# Fitting a helix to a MerR-type protein from Paenibacillus

How does a helix hold on to a surface that mixes oily side chains, charges and exposed backbone? Hydrophobic groups need a close fit, while polar groups need partners to replace the water they give up. That was the problem posed by this site on an HTH MerR-type domain-containing protein from Paenibacillus. All structures and binding outcomes here were computed, not measured.

Target sequence: MLSYILDGAASLLGLTPLELKQYLQDGDSIRHIAEHQGFSAAQFSEQLLEHISMTLKEAQTSGQITQRRHEDDLQLARQQIERLVDIHEDQEF

Starting 88-residue minibinder: SSIEEIRRLAAELREVGRRLADILRFYPQARARLEEILEEARRRGDIEEAEEIELIMDELEFFVWIEALRNYRRKKRLEKELRRALAR

Predicted complex (target, then binder):
């Protein structure tokens, strides 16, 4: 799941997965990168979730996963996308 | 003042380093045990349990990745602050 989300996010941002990881390690955020490219955070999150949803739908249609697994994975992806986009700098230190 | 700041930053940097090391030590051990439990569930043909374990492994991986990233970013920031304090 995590690798699918990160790969999808990088693709939507026009980055390789390694480039996205480097930006995050350097203190940037997916929210900030996406907003710089003209996305709102909500628009980016919605498009990323749609990308994951299409992947899960294809897996269900091909019999790789059950409908229950698809629904559980989609709920998990929604939660993980929200946390990923909203990663904040730790300002408490 | 300057020495007190350096001492504080060094202590915070040691703590962040310890947390990052703990996370990186914890995850492989936890994942390996979950993989053993997953294989046993599959051998029993317990598809429902196997899917639950896979979701737990996904949640764990995400949590560990986020916490490692947050601690890494904090470590880098503290390193910059310490270098500045030492240059004063």
């Amino acid at each position: 799941m995590l690798s699918y989300i990160l790969d999808g996010a990088a693709s939507l941002l026009g980055l390789t997965p390694l480039e996205l990881k480097q930006y995050l390690q350097d203190g940037d955020s997916i929210r900030h990168i996406a907003e710089h490219q003209g996305f709102s955070a909500a628009q980016f999150s919605e498009q990323l979730l749609e990308h994951i949803s299409m992947t899960l739908k294809e897996a269900q249609t091909s019999g790789q996963i059950t409908q229950r697994r698809h629904e559980d994975d989609l709920q998990l992806a929604r939660q993980q996308i929200e946390r990923l986009v909203d990663i904040h700098e730790d300002q408490e230190f | 003042s300057s020495i007190e700041e350096i001492r504080r930053l060094a202590a915070e940097l040691r703590e962040v380093g310890r947390r990052l090391a703990d996370i990186l030590r914890f995850y492989p051990q936890a994942r390996a045990r979950l993989e053993e439990i997953l294989e046993e569930a599959r051998r029993r043909g317990d598809i429902e349990e196997a899917e639950e374990i896979e979701l737990i492994m996904d949640e764990l991986e995400f949590f560990v990745w986020i916490e490692a990233l947050r601690n890494y970013r904090r470590k880098k920031r503290l390193e910059k602050e310490l270098r500045r304090a030492l240059a004063r």

The binder met the target with its second helix. Binder F62, W65, I66 and L69 lay against a patch that included target L2, L6, L24, L84 and I87, with charged residues on either side. A script chose the mutations, and each round was compared with the baseline, the best design up to that point. Mutations always refer to the binder.

## Round 1: F62Y + R73Y

This pair was predicted to be strongly deleterious. Binder F62 had rested against target L2, Q80, R83 and L84, while binder R73 had hydrogen-bonded to the backbone of target L24, G27 and D28. The variant had no reliable pose. A buried hydroxyl at 62 or the loss of arginine's hydrogen-bond donors could each have been costly.

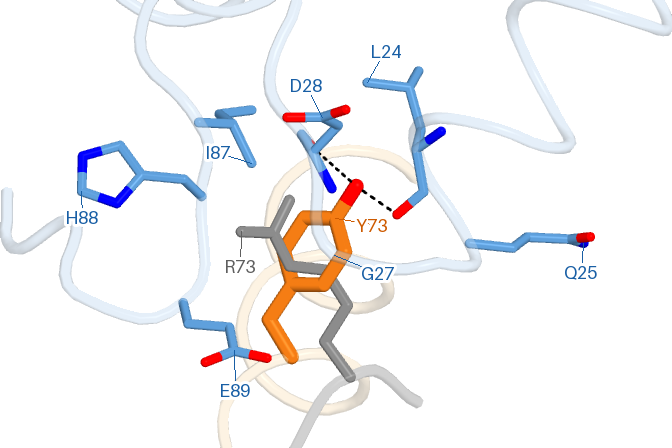
R73Y near target L24, G27 and D28, with the old side chain in gray, the new one in orange and target residues in blue. Each close-up shows one of several predicted models, with close polar atoms joined by dashes; the text counts only contacts that most of the models share.

## Round 2: L55F + I66E

The variant underperformed the baseline in silico. Binder F55 kept leucine's contact with target D72 and reached L76 too. Binder E66 traded packing on target I87 for a salt bridge with R83. Placing a charge beside the hydrophobic patch may have outweighed those new contacts.

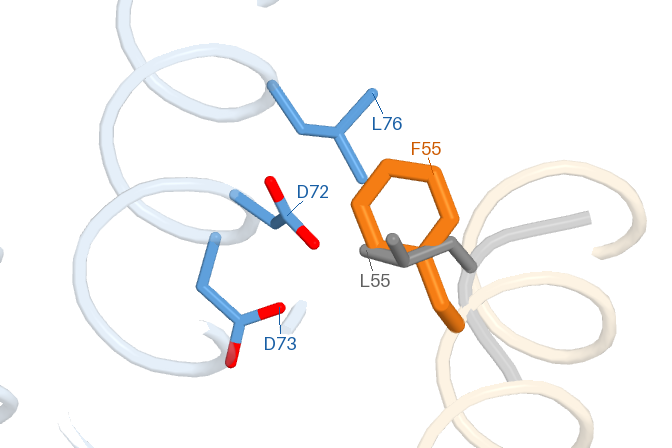
L55F beside target D72, D73 and L76.

## Round 3: E52Q + L69Y

These mutations were predicted to be deleterious. Binder position 52 made no lasting contact in either form. Binder Y69 gave up target Q25 and hydrogen-bonded to the backbone of D28, while binder R73 lost its bonds to L24 and D28. The tyrosine may have competed with the arginine for that backbone.

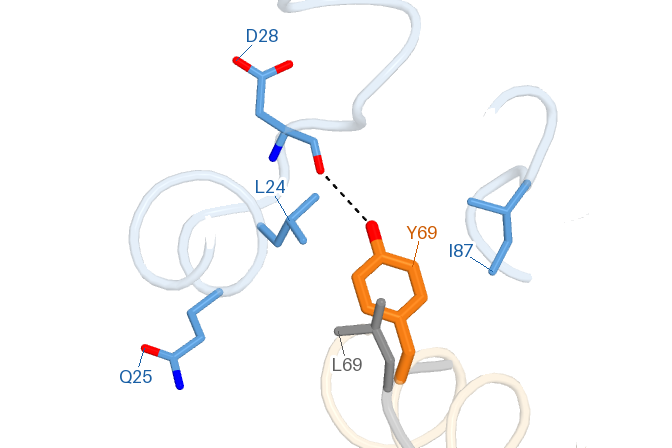
L69Y among target L24, Q25, D28 and I87.

## Round 4: R77V

On its own, R77V underperformed in silico. Binder R77 had formed a salt bridge with target E89, whereas valine found no stable partner. Extra packing by binder F62 and I66 did not compensate, suggesting that a long, positive side chain suited the target's acidic tail.

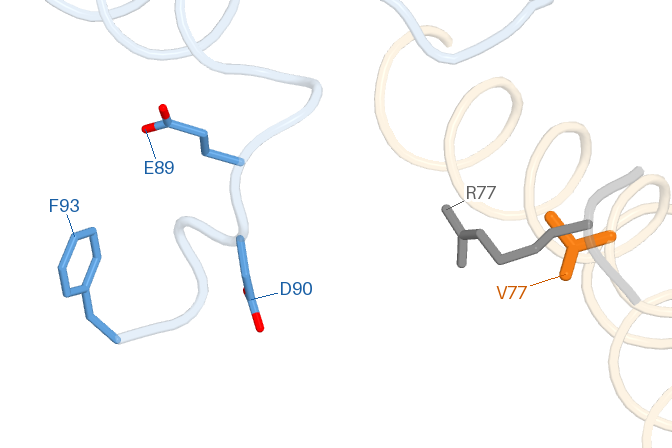
R77V near target E89, D90 and F93.

## Round 5: R73H

The prediction for this single mutation was deleterious. Binder H73 kept the bond to target L24's backbone and leaned on G27, I87 and H88, but lost the bonds to G27 and D28. Histidine probably lacked the reach and donors to engage several backbone carbonyls at once.

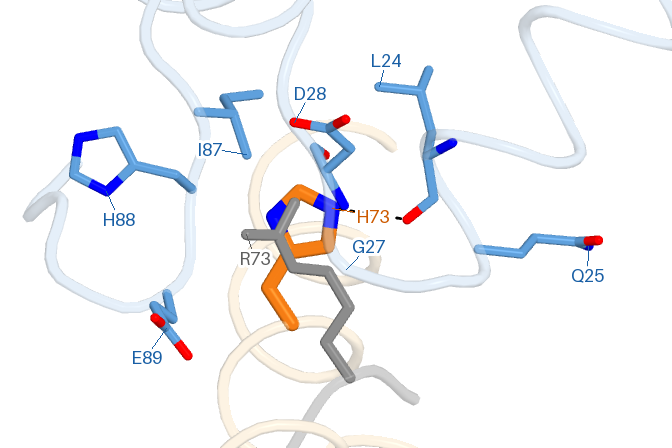
R73H with target L24, G27, D28, I87 and H88.

## Round 6: F62Y + R70E

The pair underperformed by a wide margin in silico, and no dependable pose emerged. Binder R70 had held no steady contact, though glutamate there might have been repelled by the target's acidic tail. A second large loss involving F62Y cast suspicion on adding a hydroxyl near target L2 and L84, without isolating it.

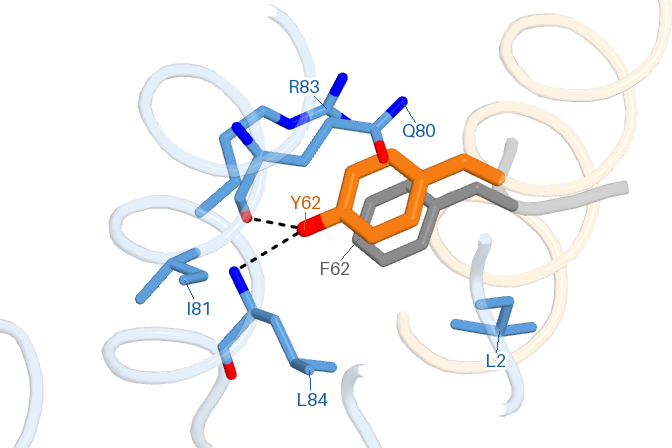
F62Y among target L2, Q80, R83 and L84.

## Round 7: W65F + I66V

Together, these were predicted to be neutral, and the starting design remained the baseline. Binder F65 still touched target L2, L6 and L84, though no longer L24, and binder V66 still met I87. The patch apparently tolerated somewhat smaller side chains that stayed hydrophobic.

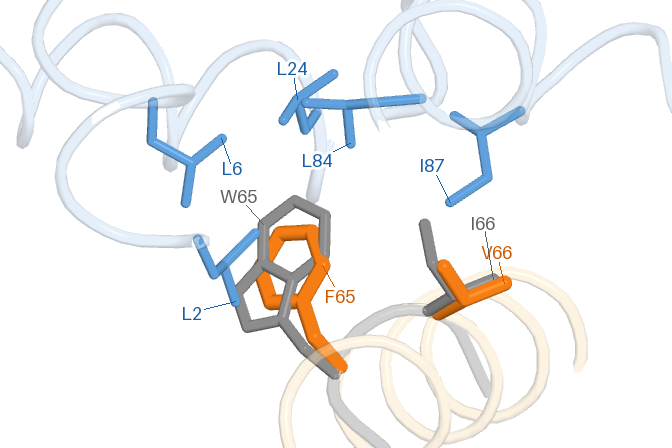
W65F + I66V against target L2, L6, L24, L84 and I87.

## Round 8: E52L

E52L outperformed the starting design in silico and became the baseline. Neither side chain touched the target consistently, so direct contacts did not explain the gain. Nearby, binder E59 swapped packing on target L76 for a salt bridge with R83.

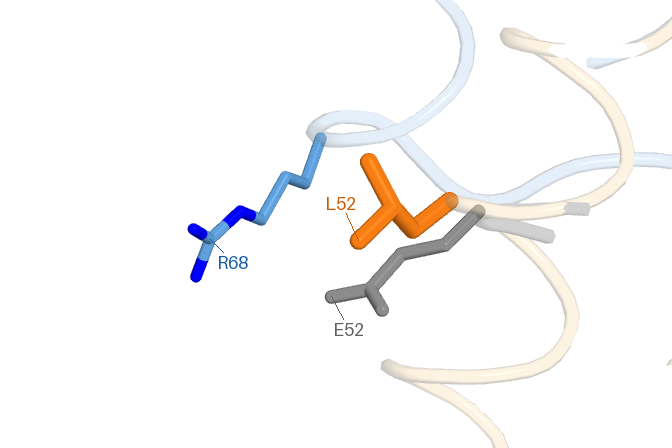
E52L and target R68.

## Round 9: P28A + F63E

This combination was predicted to be beneficial and was carried forward. Binder E63 formed a salt bridge with target R83, where phenylalanine had made no regular contact. Binder E59 returned to target L76, and binder E51 gained contact with T66. Position 28, in the binder's first helix, stayed off the interface, although replacing proline may have steadied that helix. Either mutation could have contributed.

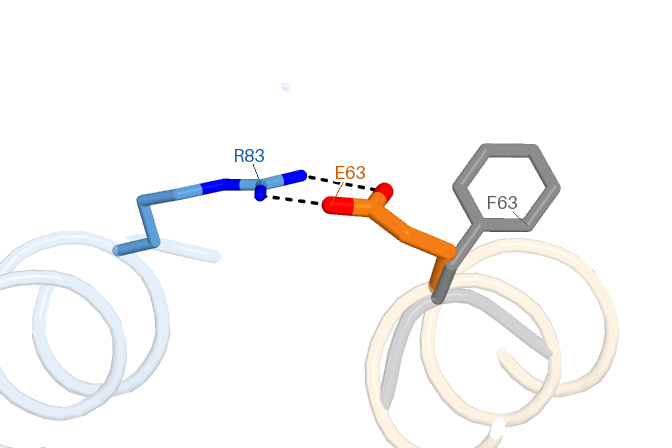
F63E beside target R83.

## Round 10: E54D + R73K

Despite preserving both charges, this variant underperformed in silico. Binder D54 retained the salt bridge with target R69. Binder K73 still bonded to the backbone of target L24 and D28, but its packing moved from G27 to L24, H88 and E89. With the polar contacts intact, the cause was unclear.

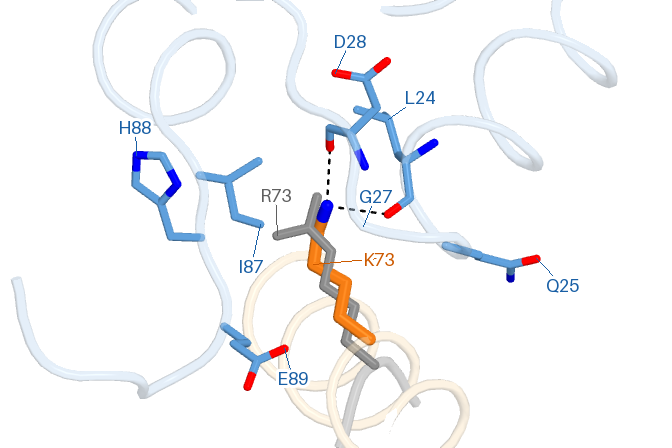
R73K near target L24, G27, D28, H88 and E89.

## Round 11: E54R + L69F

A strongly deleterious effect was predicted. At binder position 54, a salt bridge with target R69 gave way to two positive charges side by side, a plausible source of repulsion. Binder F69 kept leucine's partners, but binder W65 lost target L24, R73 lost its bond to D28, and E51 lost T66. The ring's bulk may have added to the disruption.

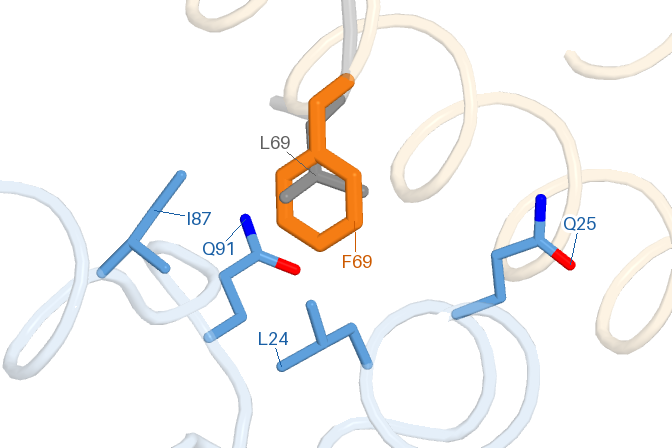
L69F beside target L24, Q25 and I87.

## Round 12: E48Q + R73M

This variant fell far below the baseline in silico and could not be placed with confidence. Binder E48 had formed a salt bridge with target R68, which neutral glutamine could not reproduce. Methionine at 73 offered length but no side-chain donors for the backbone of target L24 and D28. Both losses may have mattered.

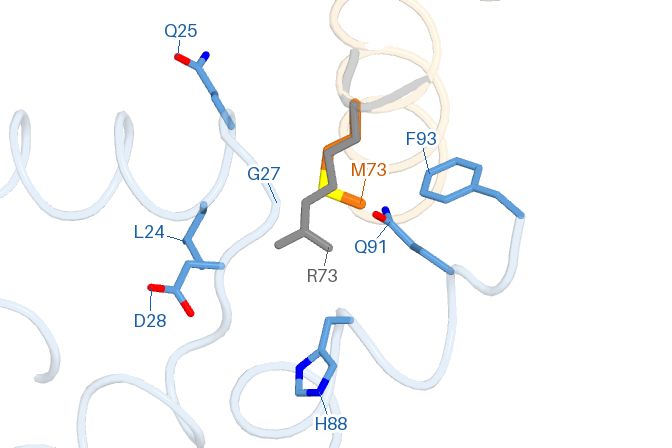
R73M, laid onto the baseline's pose, near target L24, G27 and D28.

## Round 13: D58R + Y72L

The two were predicted to be highly deleterious. Binder D58 had sat near the like-charged target D73. Arginine made a salt bridge there, but also approached the positive target R69. Binder L72 only grazed target Q25, where tyrosine had packed. The pose shifted and binder E54 lost its packing on R69, so relieving one repulsion may have introduced another.

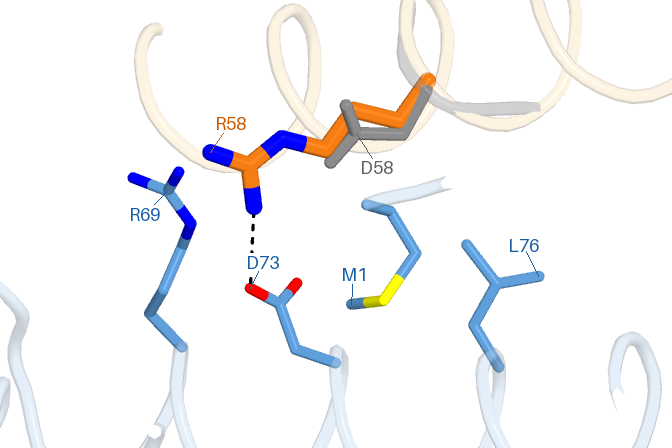
D58R among target M1, R69, D73 and L76.

## Round 14: L55F + R70K

The pair outperformed the baseline in silico and replaced it. Binder F55 covered target D72 and L76, as leucine by then also did. Binder K70 dropped arginine's contact with target D90, and binder D58 gained a hydrogen bond to the backbone of M1. The larger ring may have fitted more snugly, but neither mutation was tested alone. In hindsight, I66E looked the likelier liability in round 2, although the baseline had since changed.

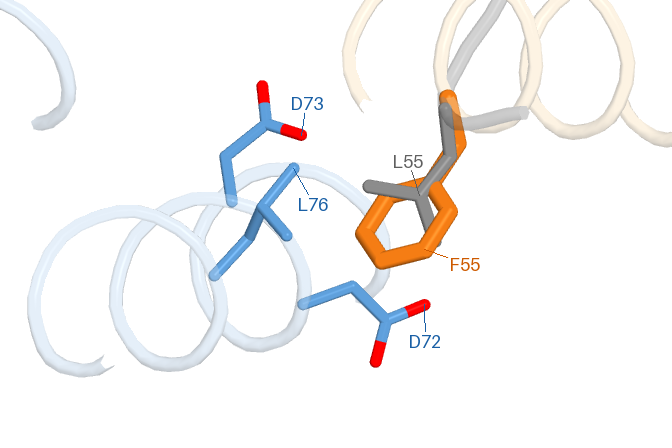
L55F next to target D72, D73 and L76.

## Round 15: L52A + R73I

The predicted effect was severely deleterious, with no trustworthy pose. Binder R73 had been bonding to the backbone of target L24, D28 and H88, which isoleucine's side chain could not do. Binder L52 had no persistent target contact, but round 8 suggested that this position could matter too.

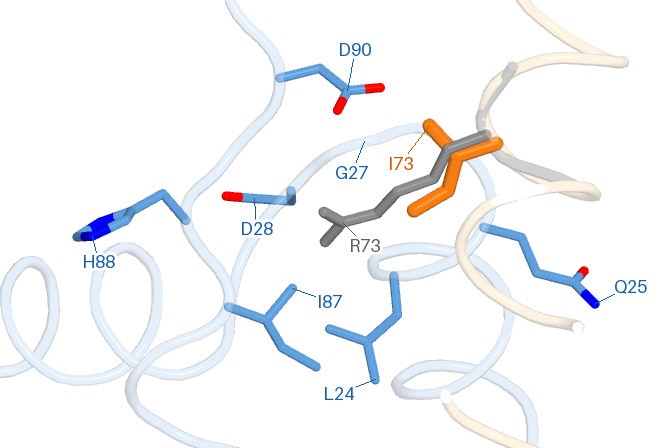
R73I, overlaid on the baseline's pose, near target L24, D28 and H88.

## Round 16: K80R

K80R was predicted to be neutral and was not kept. Binder R80 formed a salt bridge with target E92, where lysine had lacked a steady partner. An ion pair at the edge of the interface may have offered little over contact with water.

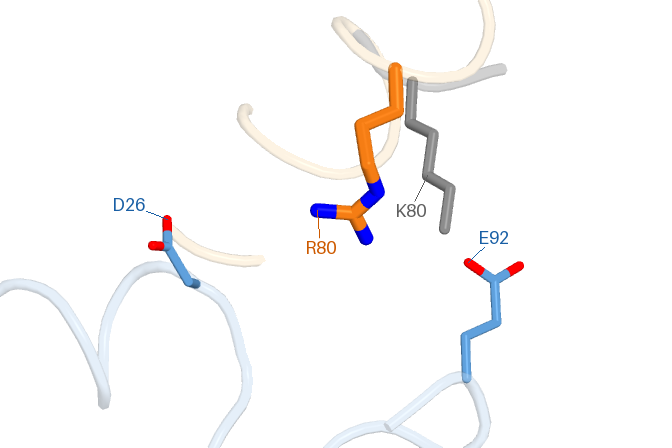
K80R near target D26 and E92.

## Round 17: E51D + E54L

In silico, this combination underperformed. Binder E51 had hydrogen-bonded to both the backbone and side chain of target T66. The shorter aspartate lost those bonds and paired with target R69, while binder L54 kept only packing on R69. The M1 backbone bond and a salt bridge from binder R77 to target D90 also disappeared. Glutamate's reach and charge may have let the original pair engage both T66 and R69.

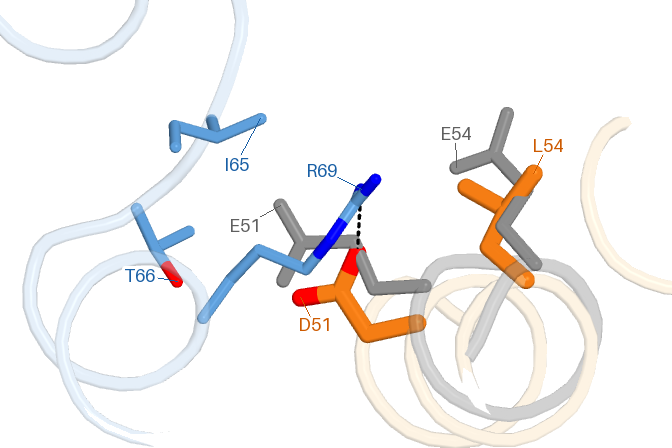
E51D + E54L beside target I65, T66 and R69.

## Round 18: I53V + E81R

These mutations were predicted to be neutral, leaving the baseline in place. Neither binder position held a target contact before or after, consistent with the lack of effect.

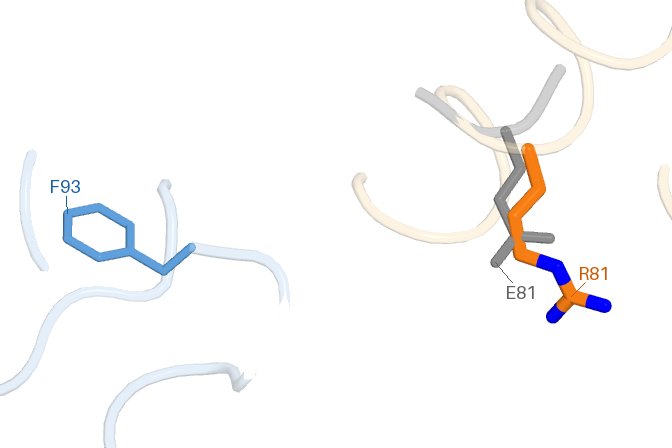
E81R and target F93.

## Round 19: R73I + R74K

The variant underperformed badly in silico and yielded no credible pose. Binder R74 had no regular target contact in this baseline, and lysine preserved its charge. Removing the backbone hydrogen bonds of binder R73 was therefore the likelier cause.

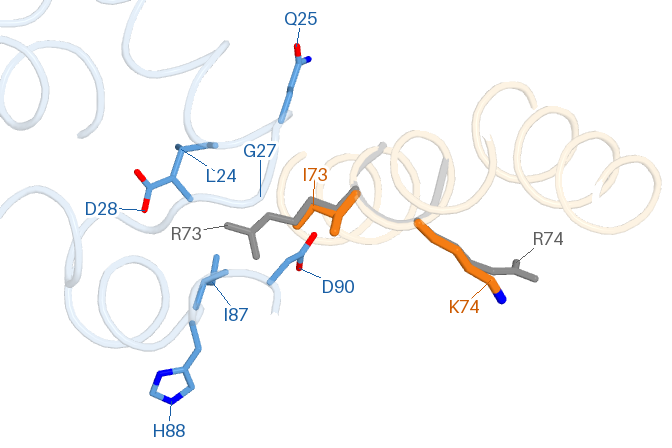
R73I + R74K, superimposed on the baseline's pose, near target L24, D28 and H88.

## The best design

The round 14 design was best overall, carrying P28A + E52L + L55F + F63E + R70K. It far outperformed the start in silico, with a confidently predicted interface.

Final sequence: SSIEEIRRLAAELREVGRRLADILRFYAQARARLEEILEEARRRGDIEEAELIEFIMDELEFEVWIEALKNYRRKKRLEKELRRALAR

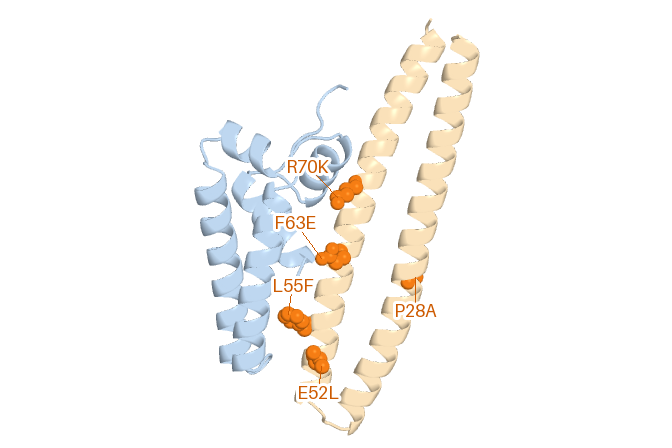
The final complex, with the target in pale blue, the binder in pale orange and side chains that differ from the start as orange spheres.

## What this target wants

The predictions favored a hydrophobic center: binder F62, W65, I66 and L69 against the patch around target L2, L6, L24, L84 and I87, with F55 over D72 and L76. Smaller hydrophobes at 65 and 66 were tolerated together. Tyrosine at 62, glutamate at 66 and aromatics at 69 appeared only in losing pairs, which argued for avoiding them without establishing individual blame.

The clearest predicted preference was for arginine at binder position 73, donating hydrogen bonds to the backbone of target L24, D28 and H88. Every variant that replaced it fared worse, including one with lysine, though only histidine was tested alone. Binder R77, facing target E89 or D90, was also favored over valine.

Elsewhere, the favored design placed glutamates at binder positions 51, 54 and 63, facing target T66, R69 and R83, and preferred leucine to glutamate at 52 for reasons the contacts left open. The predictions discouraged positive charge near target R69, and did not reward new salt bridges that came at the expense of existing packing or backbone hydrogen bonds.